Student: The target is 5-carboxymethyl-2-hydroxymuconate isomerase from Litoreibacter.

Target sequence: MPHAEIKYSADMSLDTQAMMGLIETTVANHDSGAGAVKSRAYRVEDFQSTHVLITLTLLPKAHRDAAFMNALLADLTAGLKALVDQPCAFSLELAFNGPYYHTDYLQGAAT

Starting antibody Fv: VH: QVQLVQSGAEVKKPGASVKVSCKAFGYTFTKTYMHWVRQAPGQGLEWVGWILPGFGITNYAQKFQGRVTMTRDTSISTAYMELSRLRSDDTAVYYCARPKEGSLSLDIWGQGTMVTVSS VL: DIQMTQSPSSVSASVGDRVTIACRASESVGNLLNWYQQRPGKAPQLLIYAADKLESGVPSRFSGSGSGTDFTLTINSLQPEDFATYYCQQSSGDSWTFGGGTKLEIK

Predicted starting complex, target first:
């Protein structure tokens, strides 16, 4: 259900698998019922400034109030910064999905 | 039952090092931060830093940078804090503590380890 | 580092009194402010997290308020077991910091 994106300038060297694992671990620490985080990383060749931009999108739920989101943001920021070992602009955004969002698990066709 | 059990009291001379252990029970050790907090006799609480055991990443308070090393052994669910080049003002009770699920607060604390540094 | 200033450093009060403890941060910490109680010879215990949320098992006579830089712990109708030292603590910054503590003593 949650989705994470890691976009980074091509002049960075990131362990993106570790970063995606940290995001999932941290989300689970704050919401044991969140389930798996679907995540991906994008290395960007056409960029300005050395940077990483991370977004995590969640469904709005009653327990995901401002206190929850602020705690999750602070915890993700601390852990993700610890995984980045070169100078860069660092940006992390938490967001809620909009009202026109469908999610499902597709079984696919039998072979 | 969630609990943290620390190693016993230590007496050290100035210039030595000390390594305090904290064994975790009743939760997933590798996925939860472990914090260290100290308290000198008659004084307030002072944050030392944290480790995330599954990733081996650490963050130390600036005051301890270069003297503290936090490690872990995930096979025995145990975190360690080593403080080097000890001096008398390092005399304190050292606590390990775990954050509460869904918050950045410390809800489970070890019993504390007294470290005395005297000549 | 974010400095946390507690006041008063000590307070003398009687059973049944209402006590208020203040905590000020040197910069905004949002709602990432916790309160702990420590009895002599014991580890600290969490009372309040996220500025105003009561930890499980904590009596309702304890309450927290504030956001940003100014926070308050209030204890209504003090009980004998409430005589302890109280600490605020912020978890917004890269380093966590505690206030200097407030010792609550029997009058």
């Amino acid at each position: 259900m949650p989705h994470a994106e890691i976009k980074y300038s091509a002049d960075m060297s990131l362990d993106t698998q570790a970063m995606m694992g940290l995001i999932e671990t941290t989300v689970a620490n704050h919401d044991s019922g969140a389930g798996a985080v679907k995540s991906r990383a994008y290395r960007v060749e056409d960029f300005q400034s050395t940077h990483v931009l991370i977004t995590l999108t969640l469904l709005p739920k009653a327990h995901r109030d401002a206190a929850f989101m602020n705690a999750l943001l602070a915890d993700l920021t601390a852990g993700l910064k610890a995984l980045v070992d070169q100078p860069c602009a660092f940006s992390l955004e938490l967001a809620f999905n909009g009202p026109y969002y469908h999610t499902d698990y597709l079984q696919g066709a039998a072979t | 039952q969630v609990q943290l059990v620390q190693s016993g009291a230590e007496v050290k001379k100035p210039g030595a090092s000390v390594k305090v252990s904290c064994k975790a029970f009743g939760y997933t050790f590798t996925k939860t931060y472990m914090h260290w907090v100290r308290q000198a006799p008659g004084q307030g609480l002072e944050w030392v830093g944290w480790i995330l055991p599954g990733f081996g990443i650490t963050n130390y308070a600036q005051k301890f940078q270069g003297r503290v090393t936090m490690t872990r052994d995930t096979s025995i669910s145990t975190a360690y804090m080593e403080l080097s080049r000890l001096r008398s003002d390092d005399t304190a009770v050292y606590y390990c503590a775990r954050p509460k699920e869904g918050s950045l607060s410390l809800d489970i604390w070890g019993q504390g380890t007294m470290v005395t540094v005297s000549s | 580092d974010i400095q946390m200033t507690q006041s008063p450093s000590s307070v003398s009060a009687s059973v049944g009194d209402r006590v208020t403890i203040a905590c000020r941060a040197s910069e905004s910490v949002g709602n990432l402010l916790n309160w702990y109680q420590q009895r002599p010879g014991k580890a600290p215990q969490l009372l309040i997290y996220a500025a105003d949320k009561l930890e499980s098992g904590v009596p309702s006579r304890f309450s927290g308020s504030g956001s940003g830089t100014d926070f308050t712990l209030t204890i209504n109708s003090l009980q004998p077991e409430d005589f302890a030292t109280y600490y605020c603590q912020q978890s917004s910054g890269d380093s966590w910091t505690f206030g200097g503590g407030t010792k609550l003593e029997i009058k």

All structures and binding outcomes here are computed predictions, not measurements.

Numbering each chain sequentially, what does VH Y33->L do?

Tutor: The predicted effect is strongly negative. This CDR-H1 tyrosine only grazes target L22, D75 and G79, yet leucine leaves no reliable pose. The ring may matter more than those light contacts suggest.

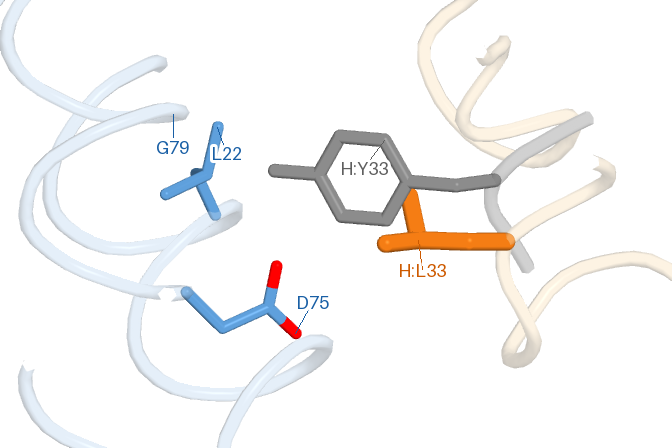
VH Y33->L near target L22, D75 and G79, with the old side chain gray, the new one orange and target residues blue. The close-ups each come from a single predicted structure, whose polar contacts are dashed; some don't hold up in repeat predictions, and the text doesn't count them.

Student: What about VH I57->N, in CDR-H2?

Tutor: It has a large negative predicted effect. Isoleucine rests against target G79, A82 and L83, a nonpolar helical patch. A polar amide probably suits that surface poorly, and the antibody cannot be placed with confidence.

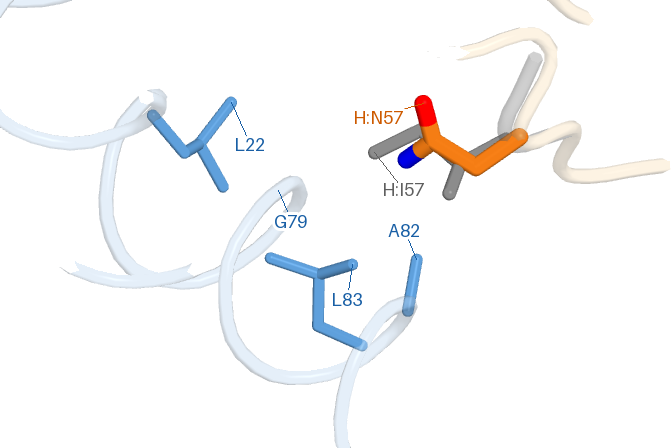
VH I57->N, laid onto the earlier pose, beside target L22, G79, A82 and L83.

Student: And VH I57->W?

Tutor: Again the prediction is strongly negative, with no dependable pose. Tryptophan is hydrophobic, but may be too bulky for the space isoleucine fills.

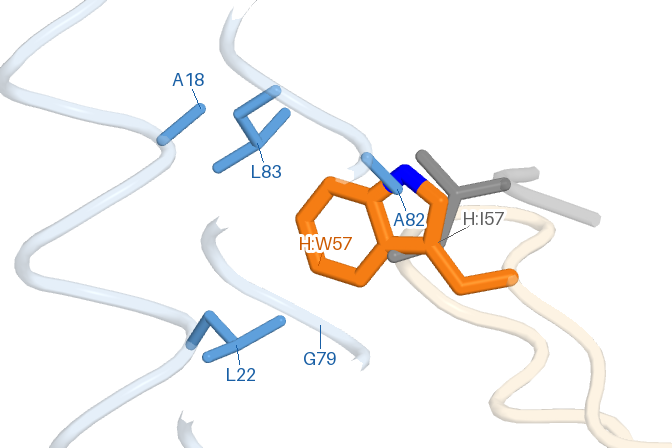
VH I57->W with target A18, L22, G79, A82 and L83.

Student: How does VL N31->Y fare?

Tutor: The predicted effect is neutral, so the starting design stays. In CDR-L1, tyrosine keeps asparagine's packing against target A67 but loses its hydrogen bond to target N70, suggesting that bond is dispensable.

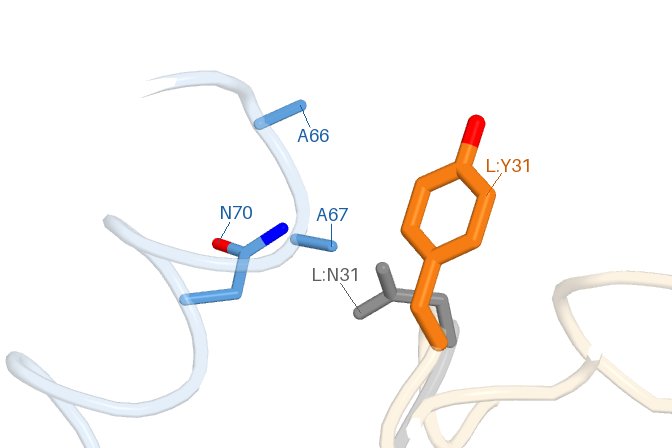
VL N31->Y beside target A66, A67 and N70.

Student: What happens with VH P99->R, in CDR-H3?

Tutor: The predicted effect is positive, making this the best design so far. Proline has no lasting target contact, whereas arginine forms a salt bridge with target D75, the likely source of the gain. Target N29 also trades a backbone hydrogen bond from VH K31 for one from VH G102.

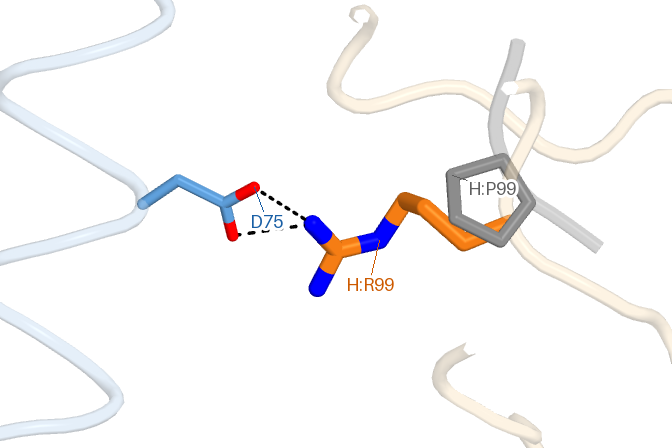
VH P99->R with target D75.

Student: On that new background, what does VH I57->V do?

Tutor: Its predicted effect is strongly negative. Isoleucine now reaches target L22, G79, A82 and L83, while the shorter valine keeps only A82 and L83. VH L52 picks up target L22, and the hydrogen bond trade at target N29 reverses. Reach seems to matter in this pose.

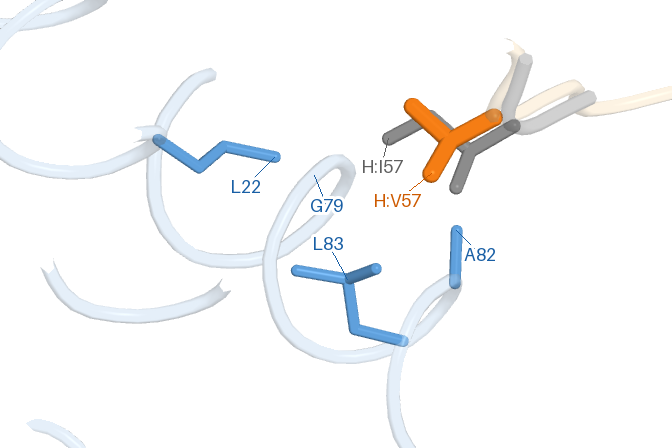
VH I57->V near target L22, G79, A82 and L83.

Student: And VH Y33->F?

Tutor: A large negative effect is predicted. Phenylalanine lies against target D75, which tyrosine only brushes, and VH G102 loses a backbone hydrogen bond to target N29. The hydroxyl appears important, though tyrosine's contacts here do not show why.

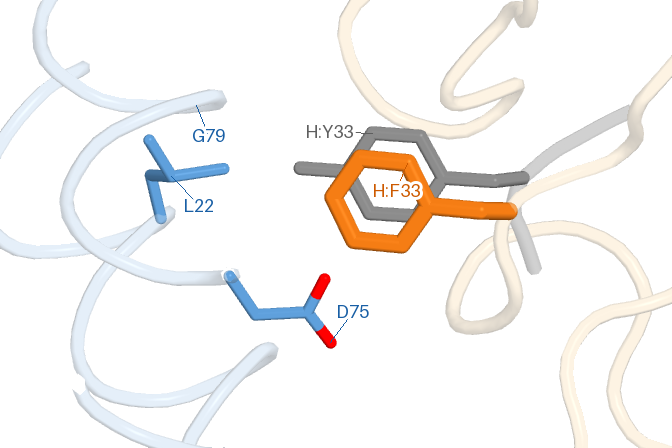
VH Y33->F beside target L22, D75 and G79.

Student: What about VH Y33->D?

Tutor: That is also strongly negative in the predictions, and no trustworthy pose emerges. Aspartate removes the ring and may repel nearby target D75.

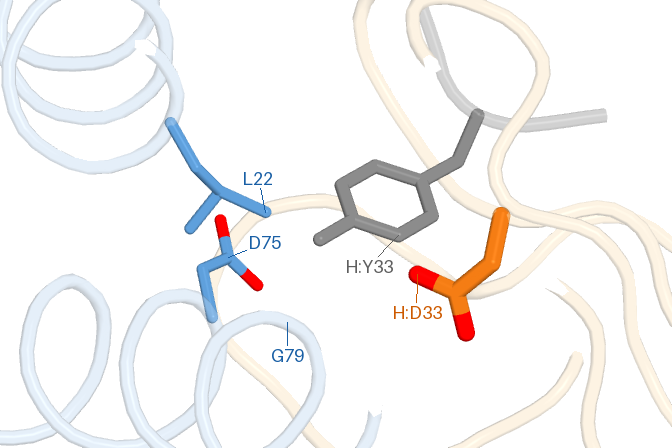
VH Y33->D with target L22, D75 and G79.

Student: How do VH F55->S and VH R99->A fare together?

Tutor: Their predicted effect is strongly negative, leaving the pose uncertain. The design gives up both the CDR-H2 ring covering target A18, G21 and L22 and the salt bridge to target D75. Either loss, or both, could be responsible.

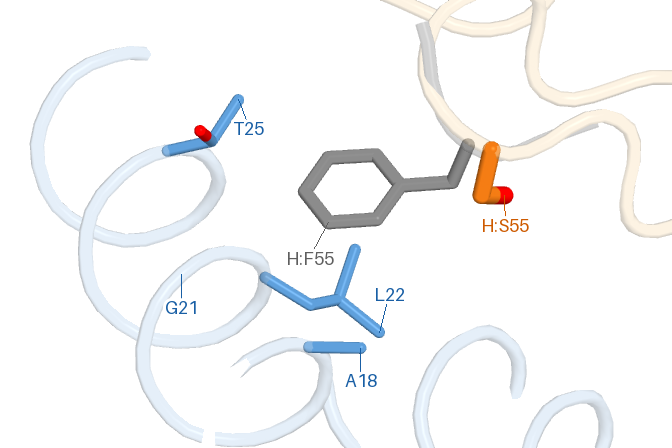
VH F55->S, laid onto the earlier pose, near target A18, G21, L22 and T25.

Student: What does VH I57->F do?

Tutor: The prediction is negative. The ring keeps target L22 and L83 but leaves G79 and A82 for A18 and G21. Although VH Y33 gains contacts, VH F55 loses target L22 and VH W50 loses target A78, so the extra bulk may displace its neighbors.

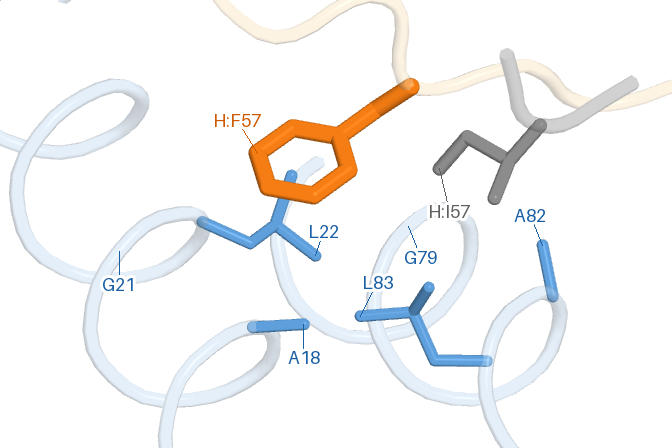
VH I57->F among target A18, G21, L22, G79, A82 and L83.

Student: And VH G102->T?

Tutor: It has a negative predicted effect. Glycine's backbone hydrogen-bonds to target N29 and H30, which threonine hardly reaches. A branched side chain probably keeps CDR-H3 from approaching as closely.

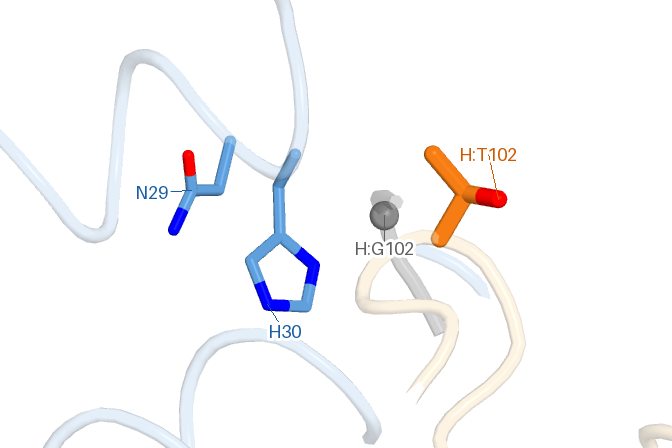
VH G102->T beside target N29 and H30.

Student: What about VL S92->L with VL D94->S, in CDR-L3?

Tutor: The predicted effect is positive, and both mutations join VH R99 in the best design so far. Where VL S92 has no stable contact, leucine nestles against target A67, N70 and A71. VL S94 gives up aspartate's salt bridge to target K81 and just skims target A74.

The pose also shifts: VH Y33 gains a hydrogen bond to target T26 and packing against N29, while VH L104 leaves target A71. The new nonpolar packing plausibly outweighs the lost charge pair, but neither mutation is tested alone.

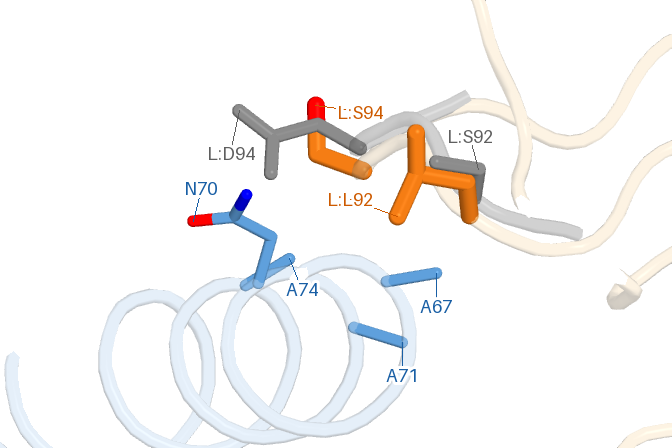
VL S92->L and VL D94->S, with the old binder laid onto the new pose, near target A67, N70, A71 and A74.

Student: From there, what does VH R99->H do?

Tutor: A negative effect is predicted. Histidine packs against target N29 and hydrogen-bonds to its backbone, but the salt bridge to target D75 disappears, and VH W50 and VH N59 lose target A78. Shorter and mostly uncharged, histidine seems a poor substitute for arginine.

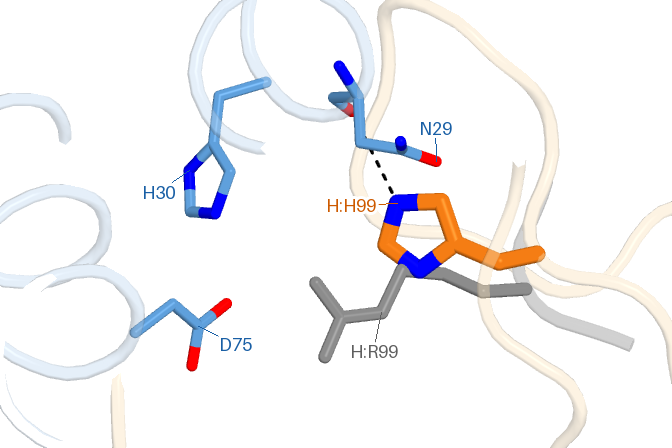
VH R99->H with target N29, H30 and D75.

Student: And VH I57->V on this background?

Tutor: Here the predicted effect is positive, so valine enters the best design so far. It lets go of target L22 but holds G79 as well as A82 and L83. VH W50 gains packing against target D75, and VH R99 gains a hydrogen bond to target N29 as VH K31 loses its own.

The same mutation is strongly negative before the CDR-L3 changes, so the shifted pose may let a smaller side chain sit more snugly.

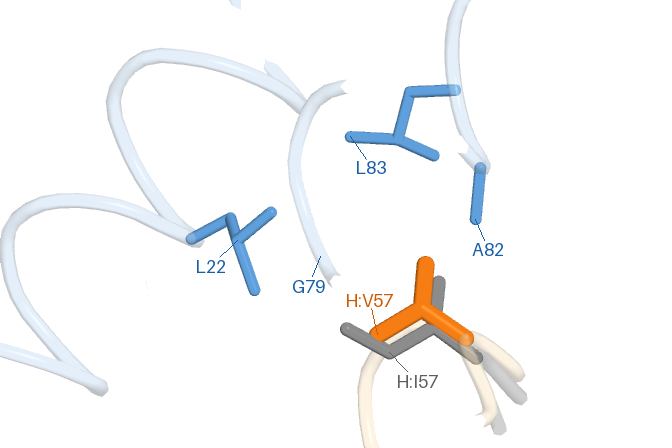
VH I57->V beside target L22, G79, A82 and L83.

Student: What happens with VH W50->A plus VH R99->N?

Tutor: The pair has a large negative predicted effect. Tryptophan hydrogen-bonds to target D75 and covers D75 and A78, while arginine engages target D75 and N29. Neither replacement keeps a consistent contact, and VH Y33 loses its bond to target T26. Releasing target D75 is a likely cause, though the mutations' shares cannot be separated.

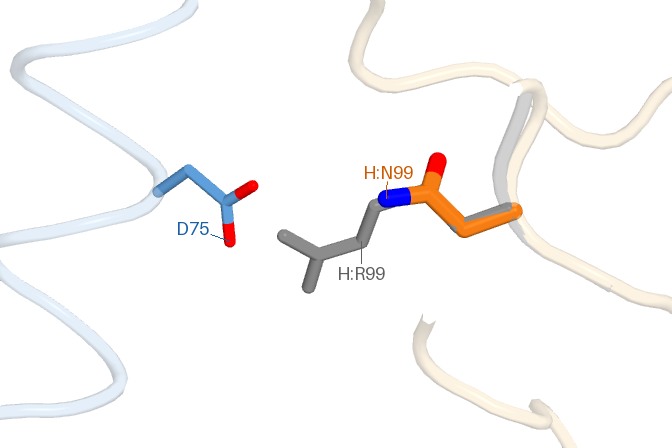
VH R99->N, with the old binder laid onto the new pose, near target D75.

Student: How about VH G102->P with VL L32->F?

Tutor: Together their predicted effect is negative. Phenylalanine extends leucine's contact with target A67 to F68 and A71. Proline touches target H30 but loses glycine's bond to the backbone of target N29. Proline has no backbone NH to donate, which may explain the result, though phenylalanine could contribute.

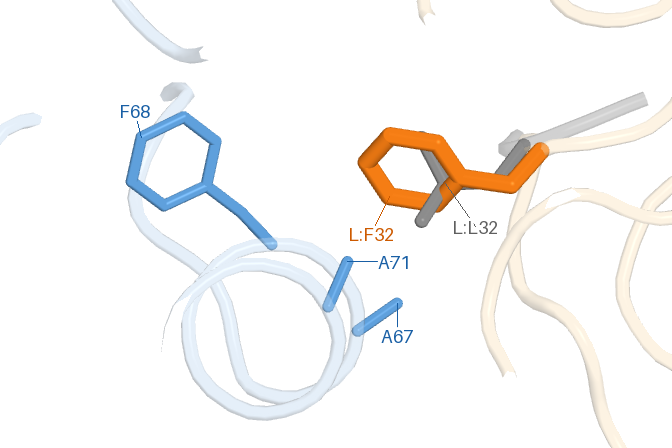
VL L32->F beside target A67, F68 and A71.

Student: And VH K100->R with VL G93->N?

Tutor: The predicted effect is roughly neutral, and neither is kept. Before and after, VH position 100 only grazes target N29, and VL position 93 target A74. VL L92 loses its packing against target N70 and A71; the contacts do not explain why that costs so little.

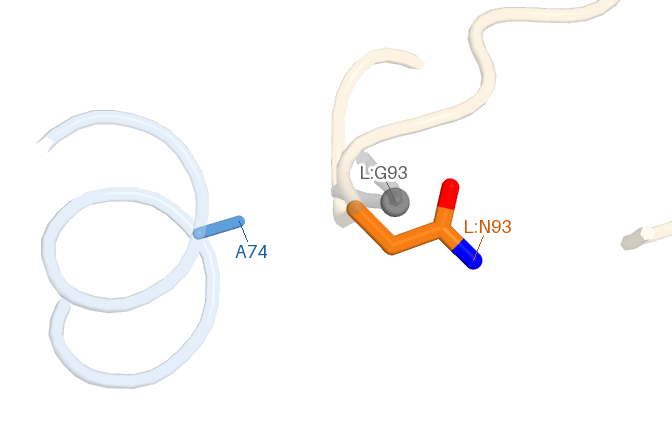
VL G93->N near target A74.

Student: Which design is best overall?

Tutor: The one carrying VH I57->V, VH P99->R, VL S92->L and VL D94->S. Against the start, their predicted effect is strongly positive, and the interface is modelled with confidence.

Final design: VH: QVQLVQSGAEVKKPGASVKVSCKAFGYTFTKTYMHWVRQAPGQGLEWVGWILPGFGVTNYAQKFQGRVTMTRDTSISTAYMELSRLRSDDTAVYYCARRKEGSLSLDIWGQGTMVTVSS VL: DIQMTQSPSSVSASVGDRVTIACRASESVGNLLNWYQQRPGKAPQLLIYAADKLESGVPSRFSGSGSGTDFTLTINSLQPEDFATYYCQQSLGSSWTFGGGTKLEIK

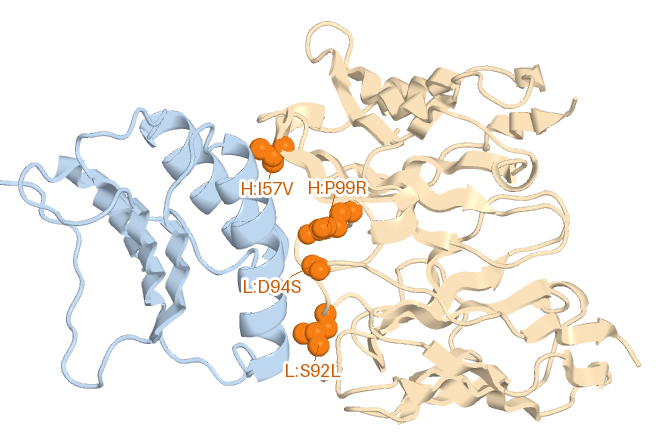
The final complex, with the target pale blue, the binder pale orange and side chains that differ from the start as orange spheres.

Student: What does this target want from a binder?

Tutor: The predictions favor nonpolar packing across its helices, around polar anchors at target D75 and N29. Arginine at VH 99 supplies the charge for D75, supported by tryptophan at VH 50. Tyrosine at VH 33 bonds to target T26, and glycine at VH 102 meets the backbone of target N29.

For packing, the favored design has phenylalanine at VH 55 over target A18, G21, L22 and T25, and leucine at VL 92 against target A67, N70 and A71. VH 57 suits a compact, branched hydrophobic residue facing target G79, A82 and L83: isoleucine in the earlier pose, valine in the final one.

The predictions disfavor replacing VH Y33, even with phenylalanine, putting polar or aromatic residues at VH 57, removing the charge at VH 99, or adding a side chain at VH 102.